Researcher: The target is a tRNA glutamyl-Q synthetase from Acetobacteraceae, possibly just one domain of it: MTGFRTRFAPSPTGFLHLGHVVSAMYSRQMAGRDGTFLIRIEDIDTQRCLPRYEDALREDLGWLGIVSDEPVLRQSERRALYLAMRERLHGMGLLYPCTCSRAKVRAEGLGEAPDGSVVYGGACRSHALRSGRIPDAPHVWRLDMQAALERLGGAPGWRNVDGTLCAGQANAFGDVVIGRRESGISYHLCVTCDDALQNVTLVTRGADLLSASGVHRVLQALLGLPSPLYAHHPLLRDETGRKLSKRDGDEGIRTLRAHGFSARDVLGLAGDRLMRALRDEARPEDRPGAVFHAPGNLPGPGDSYSGG

The starting design is a 73-residue minibinder: MKEVRISGIVVRYDEDGFEIRLDEDFEEELDGEEAFLRYIFFQRLKMAKNPEDIEDAIEEYREAIEEYRREAA

Predicted complex (target, then binder):
Amino acid sequence: MTGFRTRFAPSPTGFLHLGHVVSAMYSRQMAGRDGTFLIRIEDIDTQRCLPRYEDALREDLGWLGIVSDEPVLRQSERRALYLAMRERLHGMGLLYPCTCSRAKVRAEGLGEAPDGSVVYGGACRSHALRSGRIPDAPHVWRLDMQAALERLGGAPGWRNVDGTLCAGQANAFGDVVIGRRESGISYHLCVTCDDALQNVTLVTRGADLLSASGVHRVLQALLGLPSPLYAHHPLLRDETGRKLSKRDGDEGIRTLRAHGFSARDVLGLAGDRLMRALRDEARPEDRPGAVFHAPGNLPGPGDSYSGG
Amino acid sequence: MKEVRISGIVVRYDEDGFEIRLDEDFEEELDGEEAFLRYIFFQRLKMAKNPEDIEDAIEEYREAIEEYRREAA
Repeated sequence: MTGFRTRFAPSPTGFLHLGHVVSAMYSRQMAGRDGTFLIRIEDIDTQRCLPRYEDALREDLGWLGIVSDEPVLRQSERRALYLAMRERLHGMGLLYPCTCSRAKVRAEGLGEAPDGSVVYGGACRSHALRSGRIPDAPHVWRLDMQAALERLGGAPGWRNVDGTLCAGQANAFGDVVIGRRESGISYHLCVTCDDALQNVTLVTRGADLLSASGVHRVLQALLGLPSPLYAHHPLLRDETGRKLSKRDGDEGIRTLRAHGFSARDVLGLAGDRLMRALRDEARPEDRPGAVFHAPGNLPGPGDSYSGG
Repeated sequence: MKEVRISGIVVRYDEDGFEIRLDEDFEEELDGEEAFLRYIFFQRLKMAKNPEDIEDAIEEYREAIEEYRREAA
């Protein structure tokens, strides 16, 4: 089996919980024996990313035996690279400055994107086109998504590791923020750049981040970056079927450790929670009696398809 | 045609293709980490393109389970 380069890329905005452990274990195991597993600290938001959270997450990952195969990269140390990539998009005429407040964006939004974010109404796009000026006031940088998709000839999709192709959804996100007001960079830009520069070949994500893949495909295509394969794991749930959250604090790694759980106990709990999520979402093809055949055995005109 | 049965997963394969079937033992409860390793193994089997991929997935799973159980003792 071909090995993959994967990564677990936490933001140090809080302490680790079992959901993070599932993501890290999934990424490490999906790389395979001949693959490479990376840890990257996504700390571009200096107001929310705190040194104590980074210290704690490194310590807890070490305690769990979850180790990066290459030196851990920190996004806060790579700012010049991200700014250079943003300037390439700007040079293509695909970025515009936006001075709209959060309240105005919410009030004038065109609906909800697949990730639950507000679709920007475009007020600054039309004004910038008419005036041709960049405002002196503080602003964000937005991608003109329509212009980007016209340049690309449509919204690029992504290929999952199992060979399935997902249609792109980038148009449903609208003019996403590529550069935040304070930093001039954003999650979408930074993750896309780093996945390419670290040669990540399989992007692993929780199902809640699946839809963002379409936005990242647009950025990859515009910047001439490779398209990785994608794999998604289910979100963890508690014993009542509810999604794990900070409100359930007992699922925090530091809390479990303080209560005498060993690293092996914690890894076991993460596995149990994943198996529960899979049972709750199990498809007929993943149950006893199901049959799965080699990919590419599509039915002919006279055949009937059965999803085994 | 080769057939391997391991942890509730039955794989039959040759140069022409493969078939993966889950039997009643698949829903048997495992230790959480072993269950995780079996899940990954099942996913890797679904990705196989040739018999060597199947054999590699089986070998990797057996090694991972053996290592886990050795450390648990």

How does it sit?

Modeller: Every structure and binding outcome here is a prediction, with no measurement behind it. The binder's third strand pairs with a target strand, making backbone hydrogen bonds to Gly289, Phe292 and Ala294. Its first helix lays Phe36, Tyr39 and Ile40 against target helices around Tyr26, Met30 and Leu274. Its second helix reaches the target's Met1, Arg33 and Arg264.

Researcher: If the binder's Arg44→Glu mutant were made, would it lose grip on the target?

Modeller: Yes, its predicted grip loosens. Arg44, on the first helix, rests against the target's Met1 and hydrogen-bonds to the backbone of Met30. Glutamate cannot donate that bond, which may be why the mutant finds no reliable placement. The starting design remains our reference, the best so far.

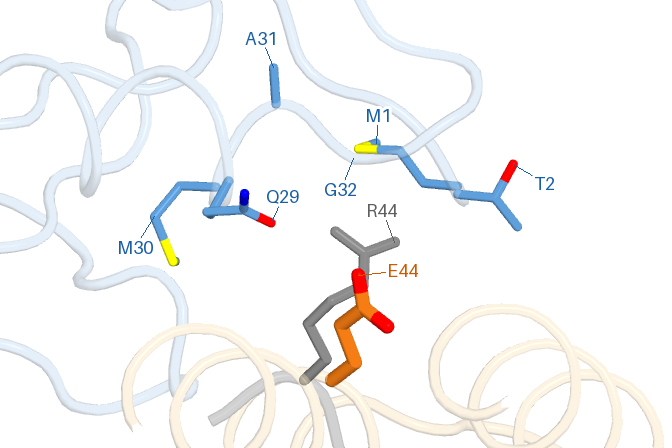
Arg44→Glu near target Met1 and Met30, with the old side chain gray, the new one orange and target residues blue. Only one of the repeated predictions is pictured each time, with dashes for its possible hydrogen bonds; the text counts only contacts that most of the models share.

Researcher: Does binding survive Asp56→Ala intact?

Modeller: Yes, predicted binding is about the same. Asp56, on the second helix, hydrogen-bonds to the backbone of the target's Met1, which alanine only grazes. That bond seems dispensable, and the reference stays.

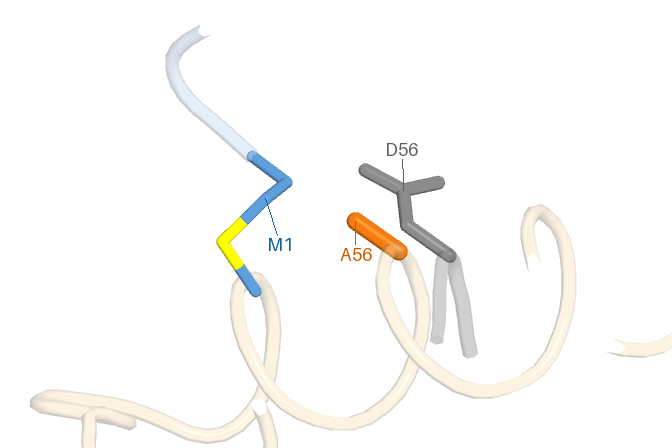
Asp56→Ala beside target Met1.

Researcher: Does Glu29→Gln make the association less stable?

Modeller: No, computed stability is about the same. This binder loop residue has no lasting target contact as glutamate and just brushes the target's Asp272 as glutamine. Its charge appears to matter little, and the change is not kept.

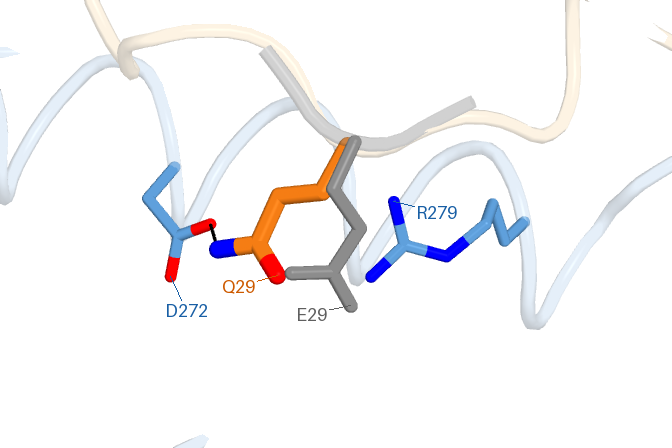
Glu29→Gln with target Asp272 and Arg279.

Researcher: Does Glu33→Asp/Glu71→Asp hurt binding?

Modeller: Yes, it is predicted to hurt. The binder's Glu33, on the first helix, lightly touches target Leu267 and Gly268, while Glu71, on the second, forms a salt bridge with target Arg264. Both changes keep the charge but shorten its reach, and the docking becomes uncertain. Either could be responsible, and neither is kept.

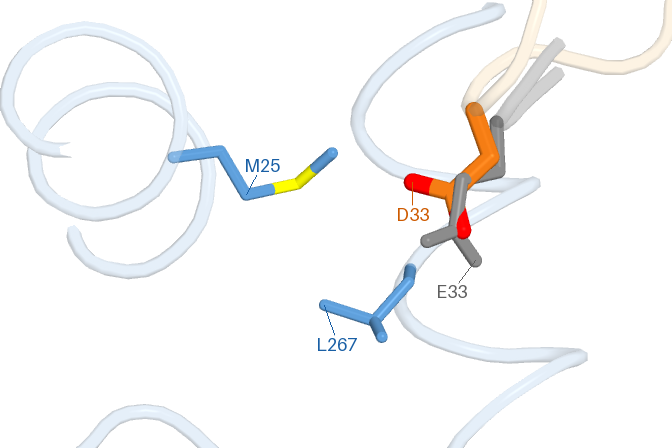
Glu33→Asp with target Met25 and Leu267.

Researcher: Is the Ile40→Ala/Glu60→Arg mutant going to bind worse?

Modeller: No, about equally in the prediction. Ile40 packs against the target's Tyr26, Gln29 and Met30, and alanine retains only Gln29. On the second helix, position 60 trades contact with target Arg33 for a salt bridge to Asp34. The binder also shifts, so new contacts may offset lost packing. The reference stands.

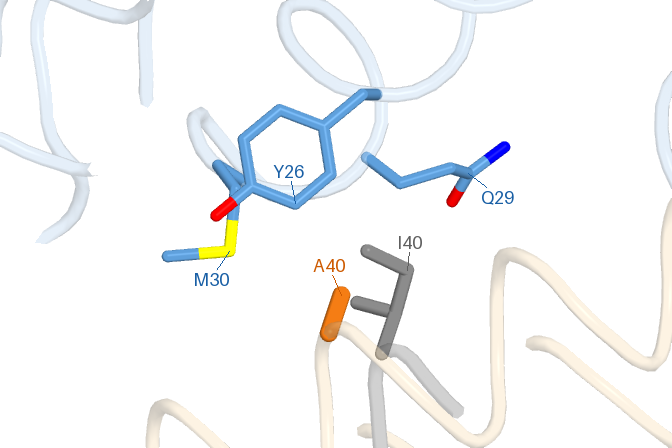
Ile40→Ala facing target Tyr26, Gln29 and Met30.

Researcher: Tell me whether Arg21→Val affects binding.

Modeller: It doesn't appear to in the model. Arg21, on the pairing strand, lies against the target's Val291, and valine gives up that contact. The binder moves, and its Leu22 loses the backbone bond to target Gly289. The interface seems able to absorb this, but the change is not adopted.

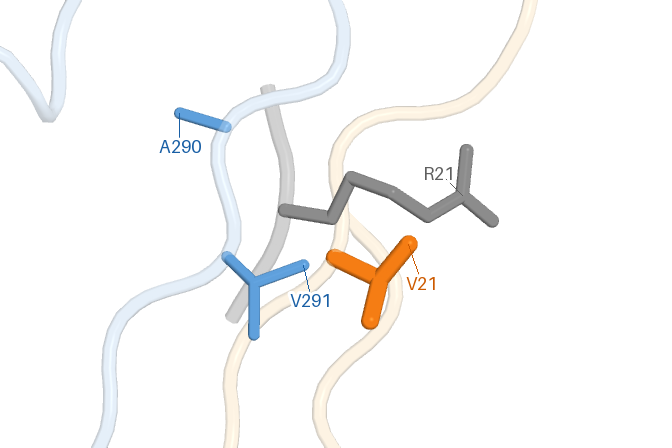
Arg21→Val beside target Ala290 and Val291.

Researcher: Would an Ile20→Arg mutant lose grip?

Modeller: Yes, its grip is expected to loosen. Ile20 meets the target's Phe292 through both backbone hydrogen bonding and side-chain packing. With arginine, no convincing complex emerges, probably because a long, charged side chain fits poorly where a compact hydrophobic one supports the strand pairing. Isoleucine stays.

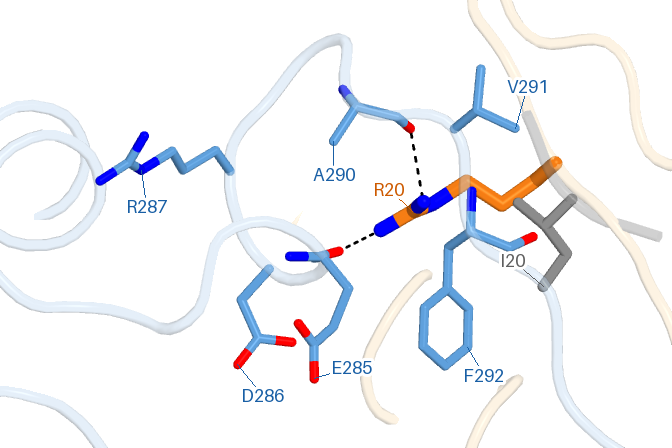
Ile20→Arg near target Asp286, Val291 and Phe292.

Researcher: Does binding survive Ala35→Val intact?

Modeller: Yes, intact as modelled. At this first-helix position, alanine and valine both pack against the target's Met275. The extra bulk fits but reaches no new partner, so the reference is unchanged.

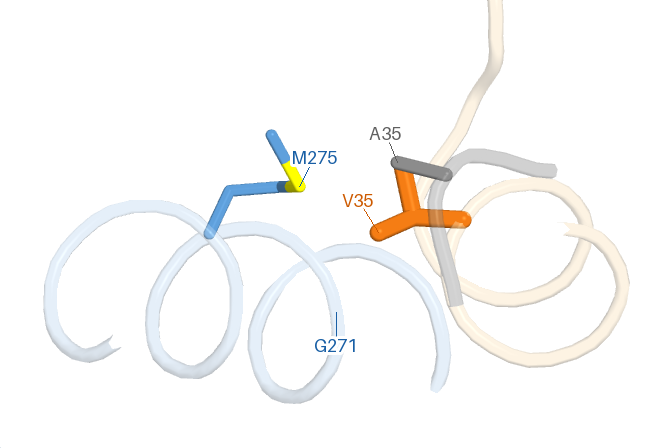
Ala35→Val with target Gly271 and Met275.

Researcher: Does Met47→Ala make the association less stable?

Modeller: No, the predicted association becomes far more stable. Met47, on the first helix, contacts the target's Met1, Phe4 and Val161, and alanine keeps Met1 and Val161. The binder's Arg44 now packs against target Met30, although its Lys46 loses a salt bridge to Asp286. Perhaps methionine crowds this spot and a smaller residue lets the helix settle. This mutant becomes the reference.

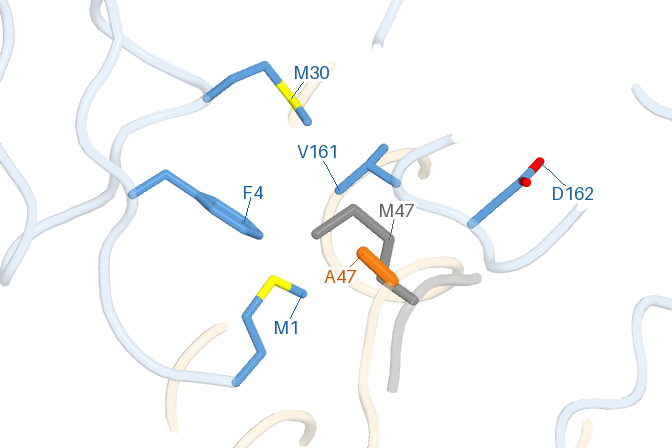
Met47→Ala among target Met1, Phe4 and Val161.

Researcher: Does Tyr39→Arg hurt binding?

Modeller: Yes, predicted binding suffers badly. Tyr39 sets its ring against the target's Tyr26, Leu274 and Leu278. Arginine would bring a charge into that hydrophobic patch, a likely reason the mutant has no dependable binding position. Tyrosine stays.

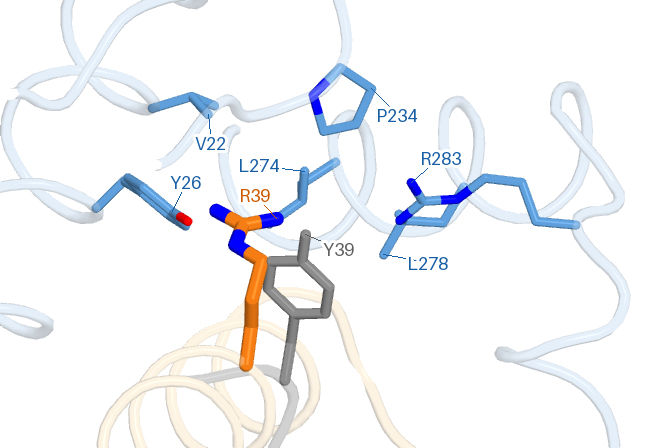
Tyr39→Arg, laid onto the reference pose, with target Tyr26, Leu274 and Leu278.

Researcher: Is Ala35→Tyr/Asn50→Ile going to bind worse?

Modeller: No, it is predicted to bind better. Tyr35 keeps the contact with the target's Met275 and extends to Leu278, which neither alanine nor valine reaches. The binder's loop residue 50 goes from skimming target Met1 to having no steady partner. The added ring packing is a plausible explanation, but the changes come together, so neither can claim the gain. Both enter the reference.

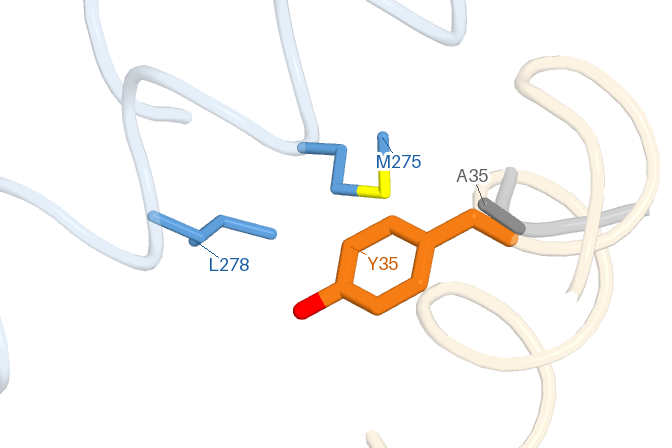
Ala35→Tyr beside target Met275 and Leu278.

Researcher: Tell me whether Lys46→Thr affects binding.

Modeller: It seems to: computed binding weakens sharply. In the reference, Lys46 reaches from the first helix to lie against the target's Phe292, near acidic Asp286. With threonine, the binder cannot be placed with confidence. Threonine is short, uncharged and less suited to a helix, and any of these could contribute. Lysine stays.

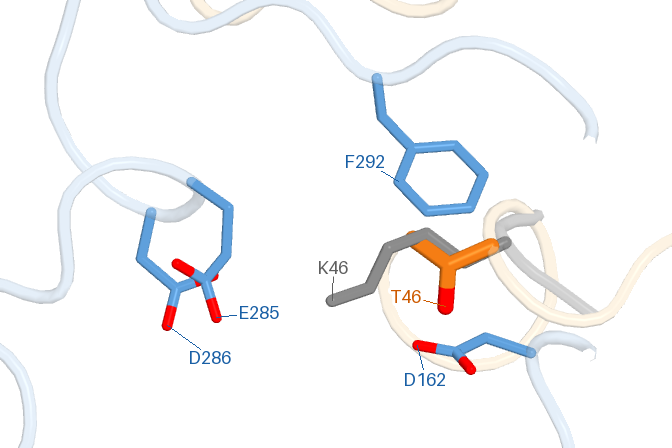
Lys46→Thr, laid onto the reference pose, with target Glu285, Asp286 and Phe292.

Researcher: If Leu37→Lys were made, would the binder lose grip?

Modeller: No, its predicted grip tightens greatly. Leucine and lysine at this first-helix position both make only glancing contact with the target's Gln29. The binder's Glu33 gains packing against target Leu267, and its Phe36 against Gln29, while its Asp56 and Glu71 lose salt bridges to target Arg33 and Arg264. Lysine may suit a partly exposed edge better, but the contacts don't explain a gain this large. This is the new reference.

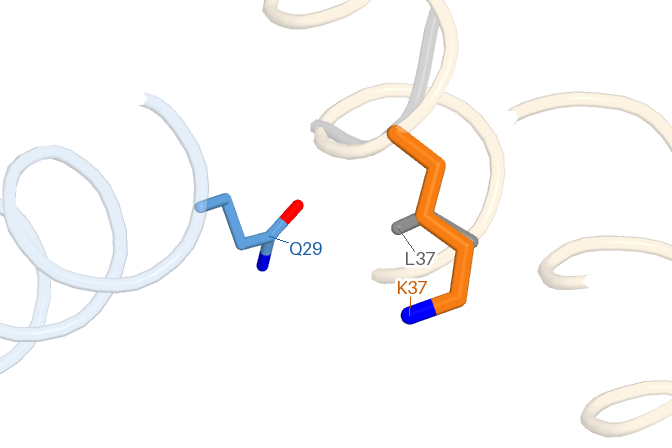
Leu37→Lys beside target Gln29.

Researcher: Does binding survive Tyr35→Phe intact?

Modeller: Yes, it is computed to be about the same. Phenylalanine keeps the packing against the target's Met275 and Leu278 and adds Leu274. The hydroxyl therefore seems unnecessary, though the reference keeps tyrosine.

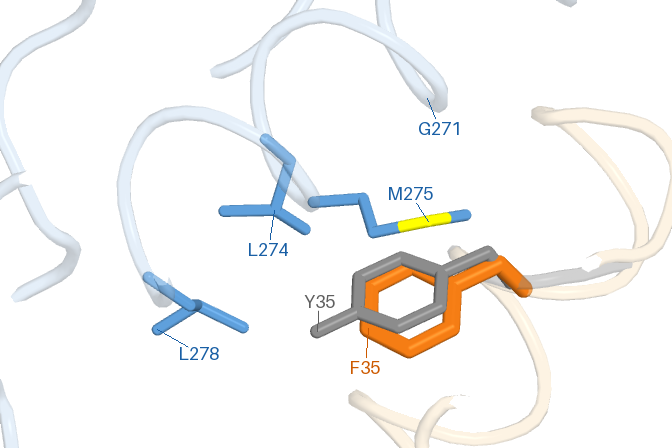
Tyr35→Phe with target Leu274, Met275 and Leu278.

Researcher: Does Ile40→Lys make the association less stable?

Modeller: Yes, far less stable in the prediction. Isoleucine's seat against the target's Tyr26, Gln29 and Met30 gives way to no well-defined complex. Alanine is tolerated here in the earlier double mutant, so the trouble is probably lysine's charge or length more than lost packing alone. Isoleucine stays.

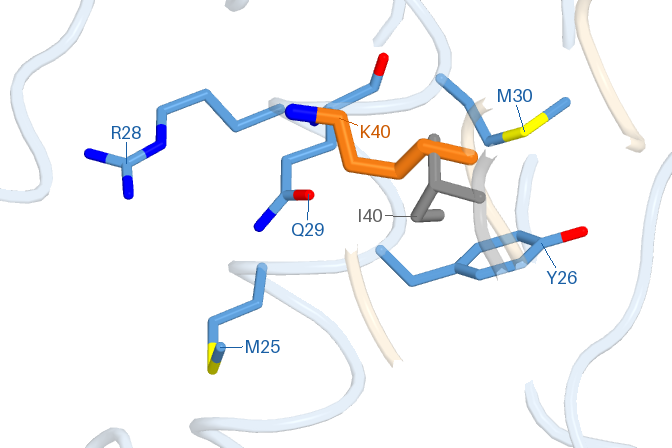
Ile40→Lys, laid onto the reference pose, with target Tyr26, Gln29 and Met30.

Researcher: Does Asp16→Ala/Arg21→Asp hurt binding?

Modeller: Yes, modelled binding weakens. The binder's loop position 16 has no stable target contact with either residue. Asp21 gives up the target's Val291, and the binder's Leu22 loses its backbone bonds to Gly289 and Ala290 and its packing against Asp286. Valine at 21 causes similar losses without a penalty, so those alone may not explain it. Aspartate's charge or poor fit in strands could matter, as could the change at 16. Neither is kept.

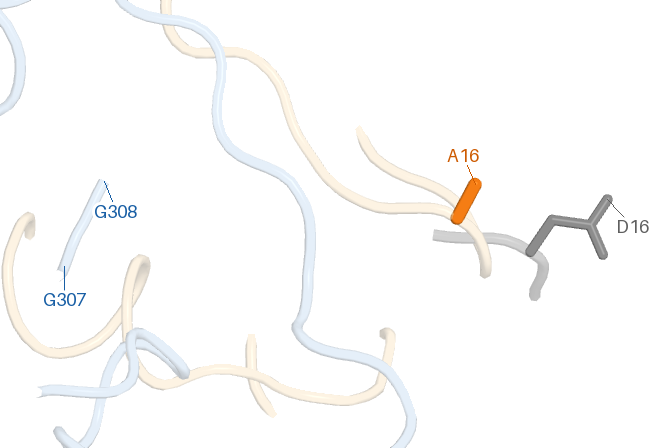
Asp16→Ala with target Gly307 and Gly308.

Researcher: Which design comes out best overall?

Modeller: The one carrying Ala35→Tyr/Leu37→Lys/Met47→Ala/Asn50→Ile. It has a confidently modelled interface and is predicted to bind far better than the start: MKEVRISGIVVRYDEDGFEIRLDEDFEEELDGEEYFKRYIFFQRLKAAKIPEDIEDAIEEYREAIEEYRREAA

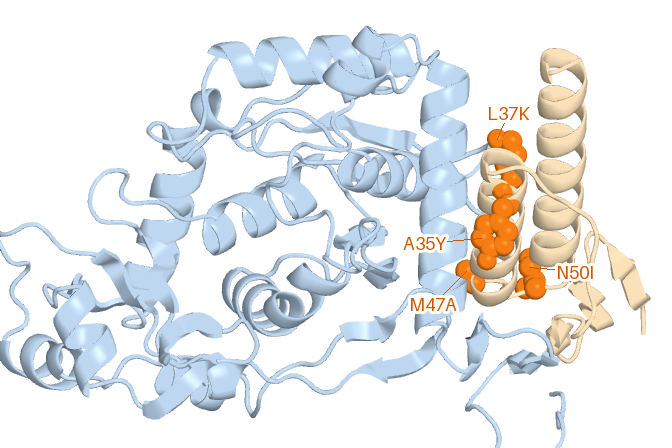
The final complex, with the target pale blue, the binder pale orange and side chains that differ from the start as orange spheres.

Researcher: So what does this target want from a binder?

Modeller: The predictions favor a strand paired along target residues 289 to 294, with hydrophobic Ile20 against Phe292. Beside it, they favor a helix presenting Phe36, Tyr39 and Ile40 to the largely nonpolar surface around target Tyr26, Met30 and Leu274. An aromatic ring at binder position 35 extends that packing to target Leu278, though its benefit is seen only alongside Ile50.

Along the same helix, they favor small alanine at 47, lysine over leucine at 37, Arg44 to bond with the backbone of target Met30, and long, positive Lys46, which meets target Phe292 and Asp286 in the final design. The binder's Glu29 and Asp56 appear more forgiving.

They disfavor positive charges at binder positions 20, 39 and 40, glutamate at 44 and threonine at 46. The pairs Glu33→Asp/Glu71→Asp and Asp16→Ala/Arg21→Asp are also best avoided.